Researcher: The target is a DUF488 domain-containing protein from Cyanobacteriota: MPDLATSESKTVLTFGYGNRKNYDAFLSCLREFSVTCVVDVRLKPRAWSRMWYGDALQKLCTSENIQYVSKSSLGNLSGSSHWIPPEPEAAKQTLCEVAEMLETGNILLLCAEMDFSRCHRVEVASKLQELTSASVKHLK

The starting nanobody, numbered sequentially, is: QVQLQESGGGLVQAGGSLRLSCAVSGIIFSSYFFYWYRQAPGKQRELVAIISTRGIRIYADSAKGRFTISRDNTKNTVYLQMDNLKPEDTAVYYCNARRDGAEYWGQGTQVTVSS

In silico complex, binder last:
């Protein structure tokens, strides 16, 4: 039974915006790695600064011909790097959808935390790697 | 008319295996995600496994390492291979198909695992 067609290796990138005052680092990462979809893994696509709100990111990504999606089901309730999604079954469904997107292009997981080791996005990326043959790269 | 017909359930001793089938008609099979759910008496229906249109598979924690979902696009059939069955796997198992908000359910097949 075919489970997954063999394809070119893709990359799951992770990025945290932290206290950045502009999009320079974010856009550089999107362009350097030819990201096709930004997957926002925050419980809510909001931030202290409006530049990192979901609607602002949607506009920015659209201007770069990059898809932006907010996936609240991939958010984290734990307050730590240990991933506790709000609805575990919904998280599994969304992981499957994102893994399918990854088959056709590099994706970037976006959250707030600058230090990837303190963010659940590391676990999300690890799960996507288990579901696919993708590489993982944590961006600073 | 869309039909999802589960089969392959039955009684099996703990440690045994069963293979469930879900025969599908009335939809473009290859364009749907397929799901297996299960529901034990008095409990909520719970996800068991997902298979995407591209064959990406994901499992509930209780199913990992023991169950395998698969699809055969030439036979319009979804399978659930269940190995090392435990009494807590006793439930009605349902096939479910989804695409862009469209959702269809089968009638279910009973799996009973005796200790």
């Amino acid at each position: 039974m075919p489970d997954l067609a063999t394809s070119e290796s893709k990359t799951v990138l992770t990025f945290g915006y932290g206290n950045r005052k502009n999009y320079d680092a974010f856009l550089s990462c999107l362009r350097e790695f030819s990201v096709t979809c930004v997957v926002d893994v925050r419980l809510k696509p909001r931030a202290w600064s409006r530049m990192w709100y979901g609607d602002a990111l949607q506009k920015l990504c659209t201007s770069e011909n990059i898809q932006y999606v907010s996936k609240s089901s991939l958010g984290n309730l734990s307050g730590s790097s240990h991933w506790i999604p709000p609805e575990p079954e919904a998280a599994k469904q969304t992981l499957c959808e994102v893994a399918e997107m990854l088959e056709t292009g590099n994706i970037l997981l976006l959250c707030a935390e600058m230090d990837f080791s303190r963010c659940h996005r590391v676990e999300v990326a690890s799960k996507l790697q288990e579901l696919t043959s993708a590489s993982v790269k944590h961006l600073k | 008319q869309v039909q999802l017909q589960e089969s392959g359930g039955g009684l099996v001793q703990a440690g045994g295996s069963l293979r469930l089938s879900c025969a599908v008609s009335g939809i473009i099979f290859s364009s749907y995600f397929f799901y297996w759910y299960r529901q034990a008496p008095g409990k909520q229906r719970e996800l068991v496994a997902i298979i995407s249109t591209r064959g990406i598979r994901i499992y509930a924690d209780s199913a990992k390492g023991r169950f395998t979902i698969s699809r055969d696009n030439t036979k319009n059939t979804v399978y659930l291979q269940m190995d090392n069955l435990k009494p807590e796997d006793t439930a009605v198992y349902y096939c479910n198909a989804r695409r862009d908000g469209a959702e269809y359910w089968g009638q279910g097949t009973q799996v009973t695992v005796s200790s």

Modeller: Every structure and binding effect here is a computer prediction rather than a measurement.

Researcher: What does p.Ile50Gln do in the nanobody's CDR2?

Modeller: It ranks far lower than the starting design. Ile50 rests against the target's Gln93 and Cys96, whereas the mutant finds no reliable binding mode. A flexible, polar amide is probably a poor substitute for that compact hydrophobic contact.

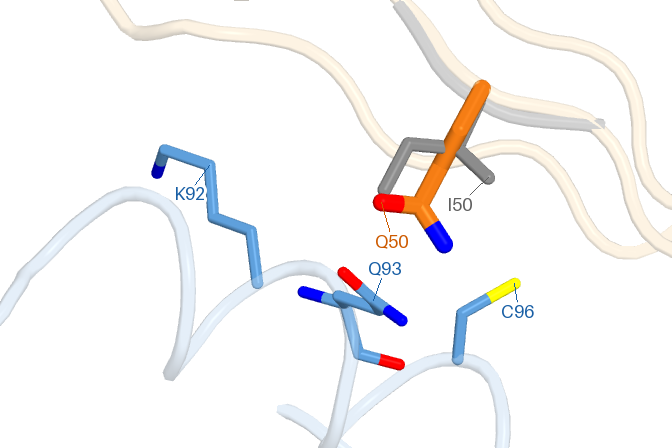
p.Ile50Gln overlaid on the parent's pose, with the old side chain gray, the new one orange and target Lys92, Gln93 and Cys96 blue. The close-ups each come from a single predicted structure, whose polar contacts are dashed; some don't hold up in repeat predictions, and the text doesn't count them.

Researcher: And p.Ser52Arg, in the same loop?

Modeller: It is predicted to weaken binding greatly. Ser52 hydrogen-bonds to target Glu100, but with arginine no convincing complex forms. Although the charges are complementary, there may be no room for so long a side chain.

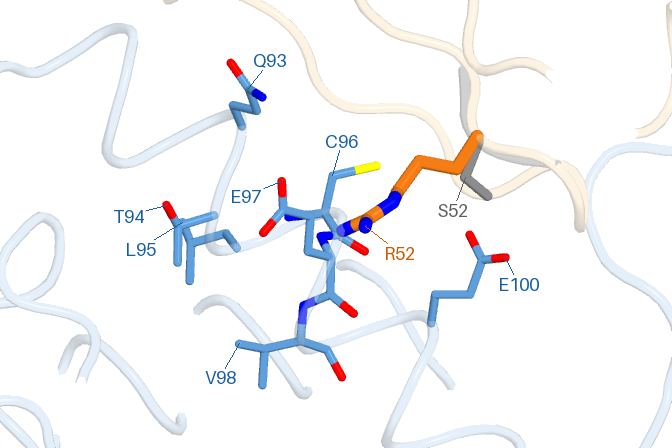
p.Ser52Arg overlaid on the parent's pose, beside target residues including Cys96, Glu97 and Glu100.

Researcher: How does p.Tyr59Trp, further along CDR2, compare?

Modeller: This mutant ranks lower. Tyr59 only grazes target Lys92, while Trp59 makes a backbone hydrogen bond to it, and the nanobody shifts. Binder Ser52 and Thr53 lose their hydrogen bonds to target Glu100, Tyr35 picks one up, and Thr53 turns to target Glu103. The new bonds apparently do not repay the disturbance.

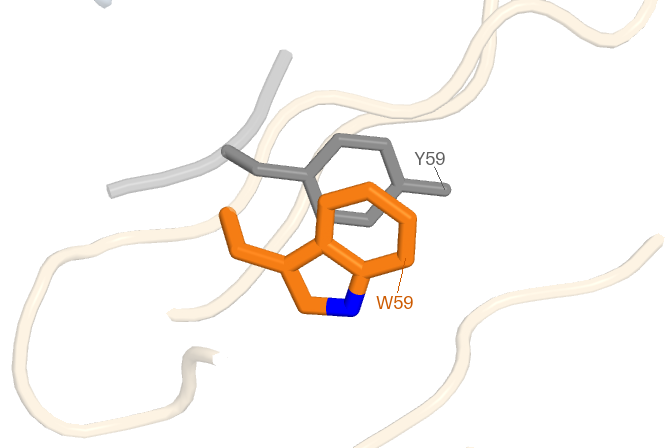
p.Tyr59Trp, with no target residue near enough to be drawn.

Researcher: What about p.Thr53Ser?

Modeller: It ranks higher and becomes the parent. Serine keeps threonine's hydrogen bond to target Glu100. Nearby, binder Arg54 gains a backbone hydrogen bond to that glutamate and Ile50 reaches target Lys92, while binder Lys64 is no longer close to that like charge. Binder Ile58 loses target Cys96, but removing a methyl may let CDR2 settle better overall.

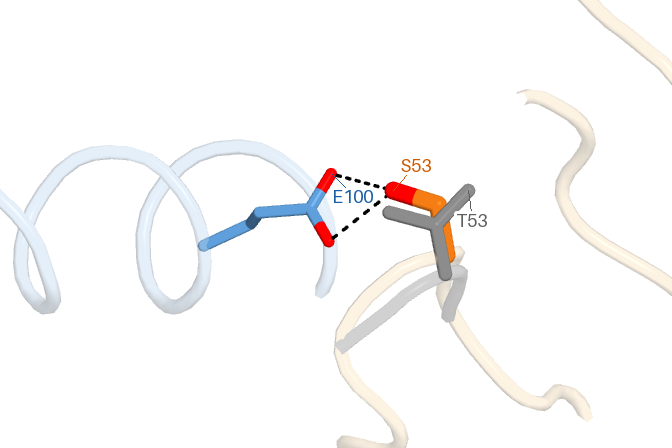
p.Thr53Ser beside target Glu100.

Researcher: On that parent, what happens with p.Ile50Ser?

Modeller: The ranking falls steeply. Isoleucine now lies against target Lys92 and Gln93, and serine yields no dependable pose. With both a long and a short polar replacement faring poorly, this position seems to need hydrophobic bulk.

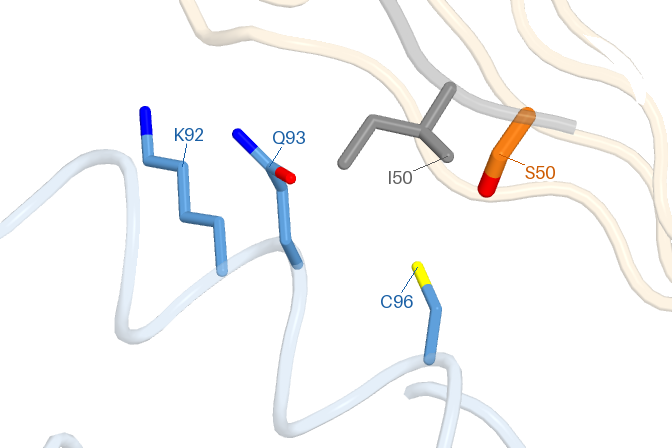
p.Ile50Ser near target Lys92, Gln93 and Cys96.

Researcher: Does p.Ile58Leu change anything?

Modeller: It ranks about level, so the parent stays. Like isoleucine, leucine covers target Lys92, Leu95 and Leu131. It also reaches target Cys96, as does binder Ile50 in this mutant. This largely nonpolar patch seems to accept either shape.

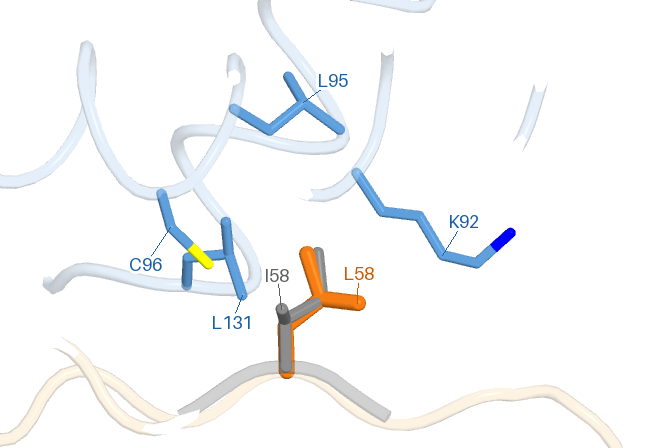
p.Ile58Leu among target Lys92, Leu95, Cys96 and Leu131.

Researcher: What is the effect of p.Arg54Gly?

Modeller: Predicted binding is much weaker. Arg54 lies along target Glu100 and Glu103 and bonds to Glu100 through its backbone, while the glycine mutant has no well-defined placement. It loses a long, positive side chain beside an acidic surface, and the loop may also loosen.

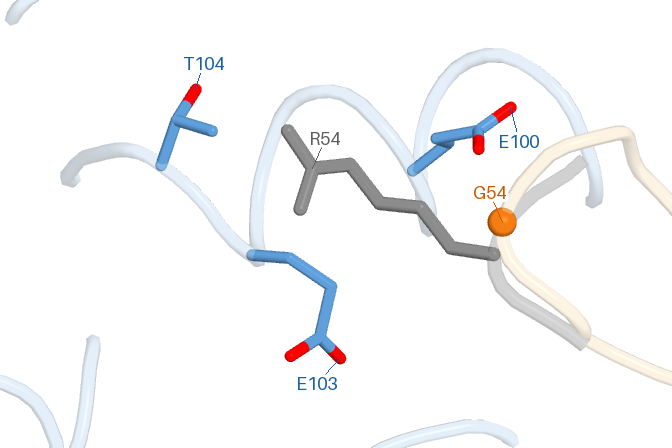
p.Arg54Gly near target Glu100, Glu103 and Thr104.

Researcher: Over in CDR1, how does p.Phe33Met fare?

Modeller: It ranks far below the parent. The phenylalanine ring spans target Cys96, Glu97 and Glu100, and methionine gives no credible docking. Hydrophobicity alone appears insufficient, and a broad, rigid face probably suits this stretch of helix.

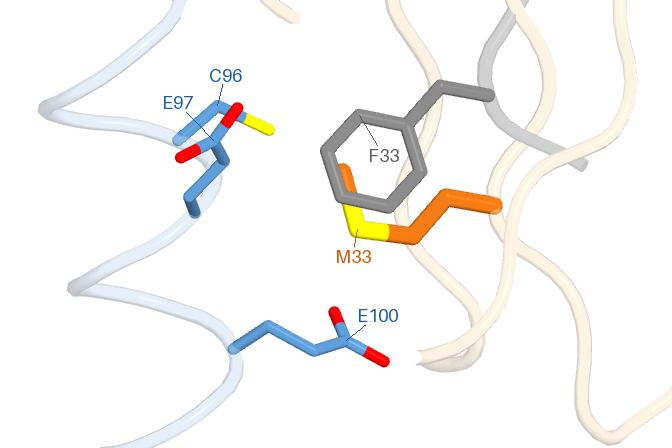
p.Phe33Met near target Cys96, Glu97 and Glu100.

Researcher: And the combination p.Phe33Trp/p.Ile58Leu?

Modeller: The pair is predicted to strengthen binding, and both mutations enter the parent. Trp33 keeps phenylalanine's contacts and extends to target Gln93, while Leu58 again adds target Cys96. Binder Ile50 trades target Gln93 for Cys96, and Ser53 loses its hydrogen bond. Since p.Ile58Leu alone is neutral, the larger ring is the likelier source of the gain, though the two could cooperate.

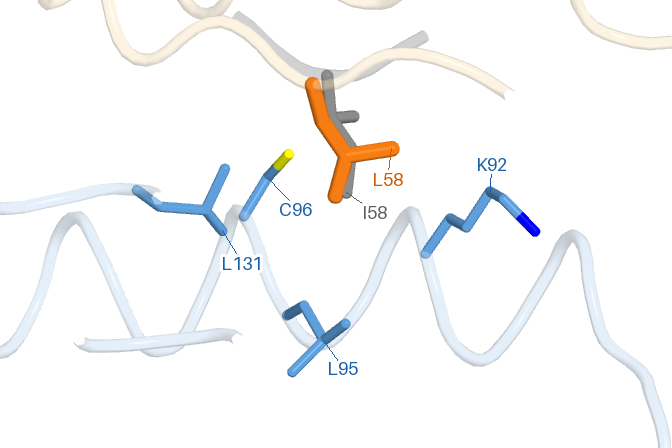
p.Ile58Leu in the double mutant, with target Lys92, Leu95, Cys96 and Leu131.

Researcher: What does p.Ser53Gly/p.Arg57Gly do to CDR2?

Modeller: It lowers the ranking. Ser53 only brushes target Glu100, and Gly53 gains a backbone hydrogen bond there. Position 57 hardly meets target Leu131 either way, and binder Ile56 swaps target Cys96 for Glu100. These contacts do not explain the drop. Two glycines may make the loop too flexible, but their effects cannot be separated.

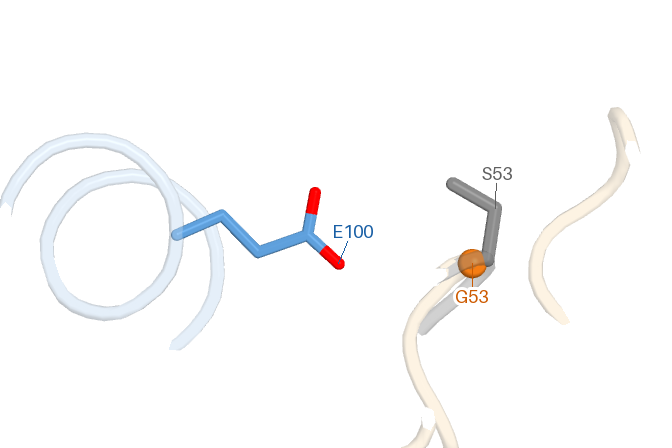
p.Ser53Gly in the double mutant, beside target Glu100.

Researcher: How about p.Trp33Phe/p.Ile50Pro?

Modeller: That mutant ranks much lower and binds in a different predicted pose. Position 33 leaves target Gln93, Cys96 and Glu97 for Ala99 and Glu103, retaining Glu100. Pro50 keeps target Cys96 but loses Lys92. Earlier parents accommodate phenylalanine, so proline may be distorting the strand leading into CDR2, although it is not tested alone.

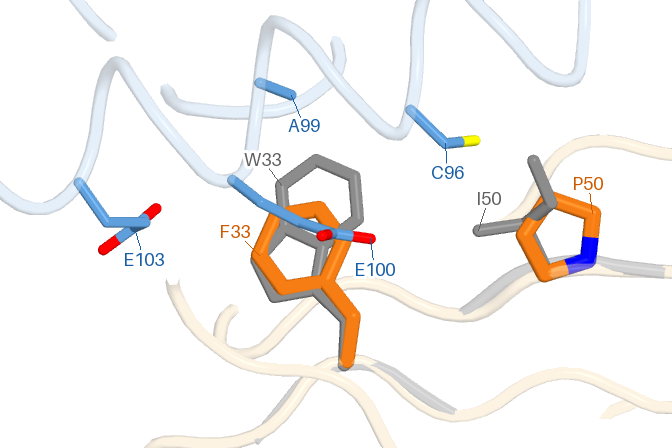
p.Trp33Phe/p.Ile50Pro with the parent overlaid on the new pose, near target Cys96, Ala99, Glu100 and Glu103.

Researcher: And p.Trp33Tyr by itself?

Modeller: Tyrosine ranks below tryptophan. It keeps target Gln93, Glu97 and Glu100, and adds a hydrogen bond to Glu100, but no longer covers Cys96. The wider ring's packing seems to be worth more than the extra polar bond.

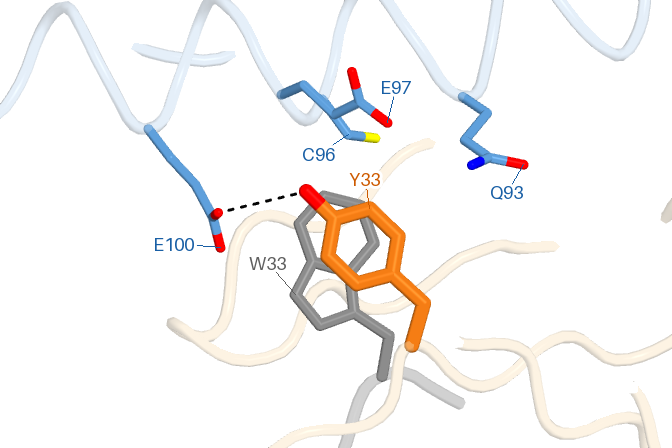
p.Trp33Tyr with target Gln93, Cys96, Glu97 and Glu100.

Researcher: How does p.Ser52Arg behave on the current parent?

Modeller: Again it is predicted to weaken binding sharply. Serine both touches and hydrogen-bonds to target Glu100, while arginine leaves the complex without a stable arrangement. The same result on two parents supports the idea that space here is tight.

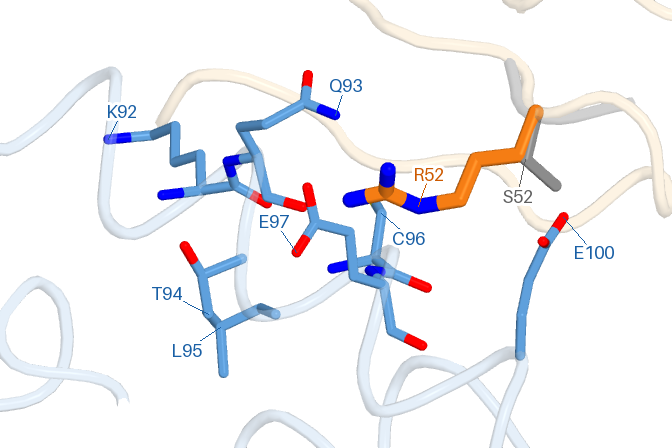
p.Ser52Arg overlaid on the parent's pose, beside target residues including Gln93, Cys96 and Glu100.

Researcher: What comes of p.Tyr35Leu in CDR1?

Modeller: It ranks lower. Tyr35 sits against target Gln93 and hydrogen-bonds to it, whereas leucine can only pack. Binder Arg98 gains a hydrogen bond to Gln93 and Ile50 gains contact with it, but these evidently do not make up for tyrosine's ring and hydroxyl.

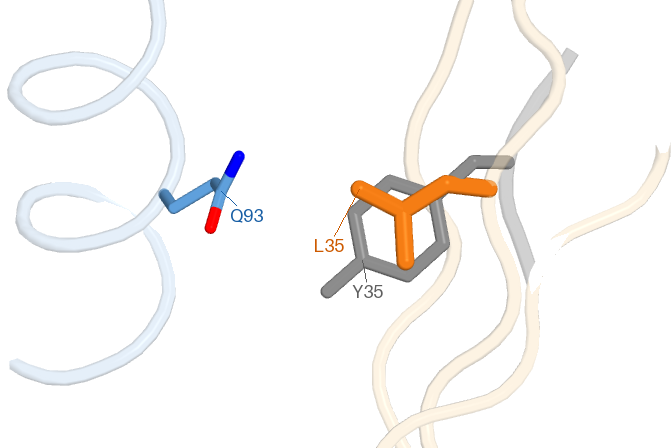
p.Tyr35Leu beside target Gln93.

Researcher: And p.Ser52Thr?

Modeller: This one ranks higher and becomes the parent. Threonine preserves serine's contact and hydrogen bond with target Glu100 and also reaches target Cys96, which binder Ile56 gives up. The added methyl plausibly fills a small gap without displacing the hydroxyl.

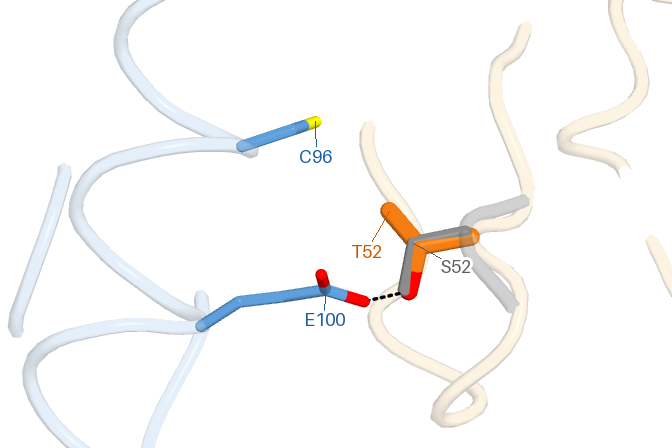
p.Ser52Thr with target Cys96 and Glu100.

Researcher: In the nanobody's CDR3, what does p.Asp100Gly do?

Modeller: It drops the ranking a long way. Binder Asp100 has no consistent contact with the target, yet the mutant cannot be placed with confidence. Contacts do not account for this; the aspartate may help hold CDR3 in shape.

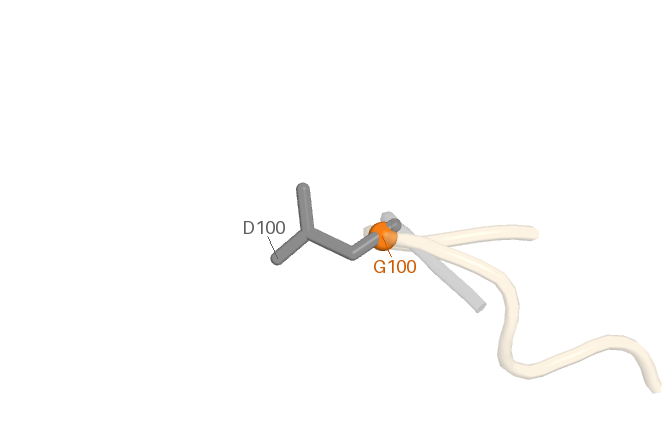
p.Asp100Gly overlaid on the parent's pose, with no target residue near enough to be drawn.

Researcher: What about p.Arg54Tyr/p.Arg98Gln?

Modeller: Together they are predicted to weaken binding severely. Arg54 lies against target Glu100, bonds to it through the backbone and forms a salt bridge with target Glu103, while Arg98 in CDR3 only skims target Gln93. The mutant has no trustworthy pose. Losing Arg54 would fit the glycine result, but either mutation could contribute.

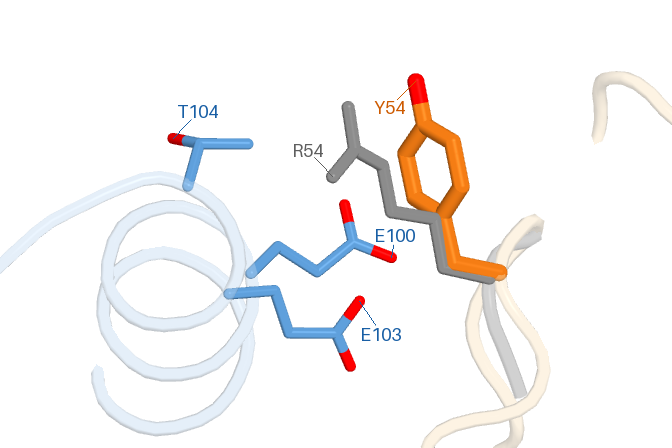
p.Arg54Tyr in the double mutant, overlaid on the parent's pose near target Glu100, Glu103 and Thr104.

Researcher: Which design is best overall?

Modeller: The one carrying p.Phe33Trp/p.Ser52Thr/p.Thr53Ser/p.Ile58Leu. It ranks far higher than the start, with moderate confidence in its predicted interface. Its sequence is: QVQLQESGGGLVQAGGSLRLSCAVSGIIFSSYWFYWYRQAPGKQRELVAIITSRGIRLYADSAKGRFTISRDNTKNTVYLQMDNLKPEDTAVYYCNARRDGAEYWGQGTQVTVSS

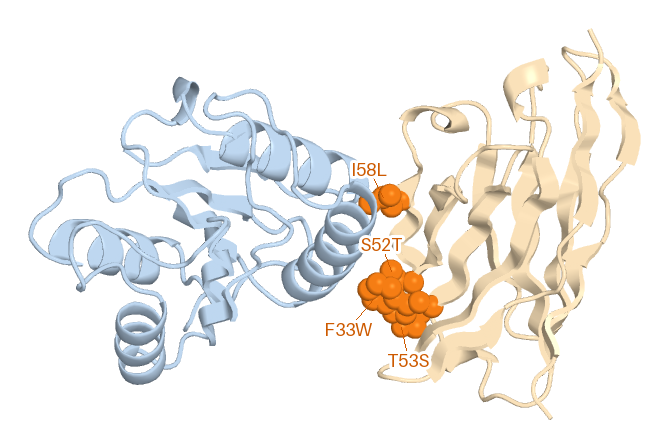
The final complex, with the target pale blue, the binder pale orange and the side chains that differ from the start as orange spheres.

Researcher: So what does this target want from a binder?

Modeller: The predictions favor close packing along the target helix from Glu89 to Glu103, especially around Cys96 and Glu100. On the binder, that means a broad aromatic at 33, preferably tryptophan, and tyrosine at 35 to bond with target Gln93. Isoleucine suits 50, and either leucine or isoleucine at 58 covers target Leu95 and Leu131. Facing target Glu100, small hydroxyl residues do best, threonine at 52 and serine at 53, followed by Arg54 pairing with target Glu103. Binder Leu47, Ile56 and Lys64 also meet the target, but their preferences are untested.

The predictions disfavor polar residues at 50, arginine at 52, methionine at 33 and tryptophan at 59. Every mutant introducing glycine or proline also ranks lower, even where the replaced residue makes little contact, so preserving loop shape appears to matter alongside the contacts themselves.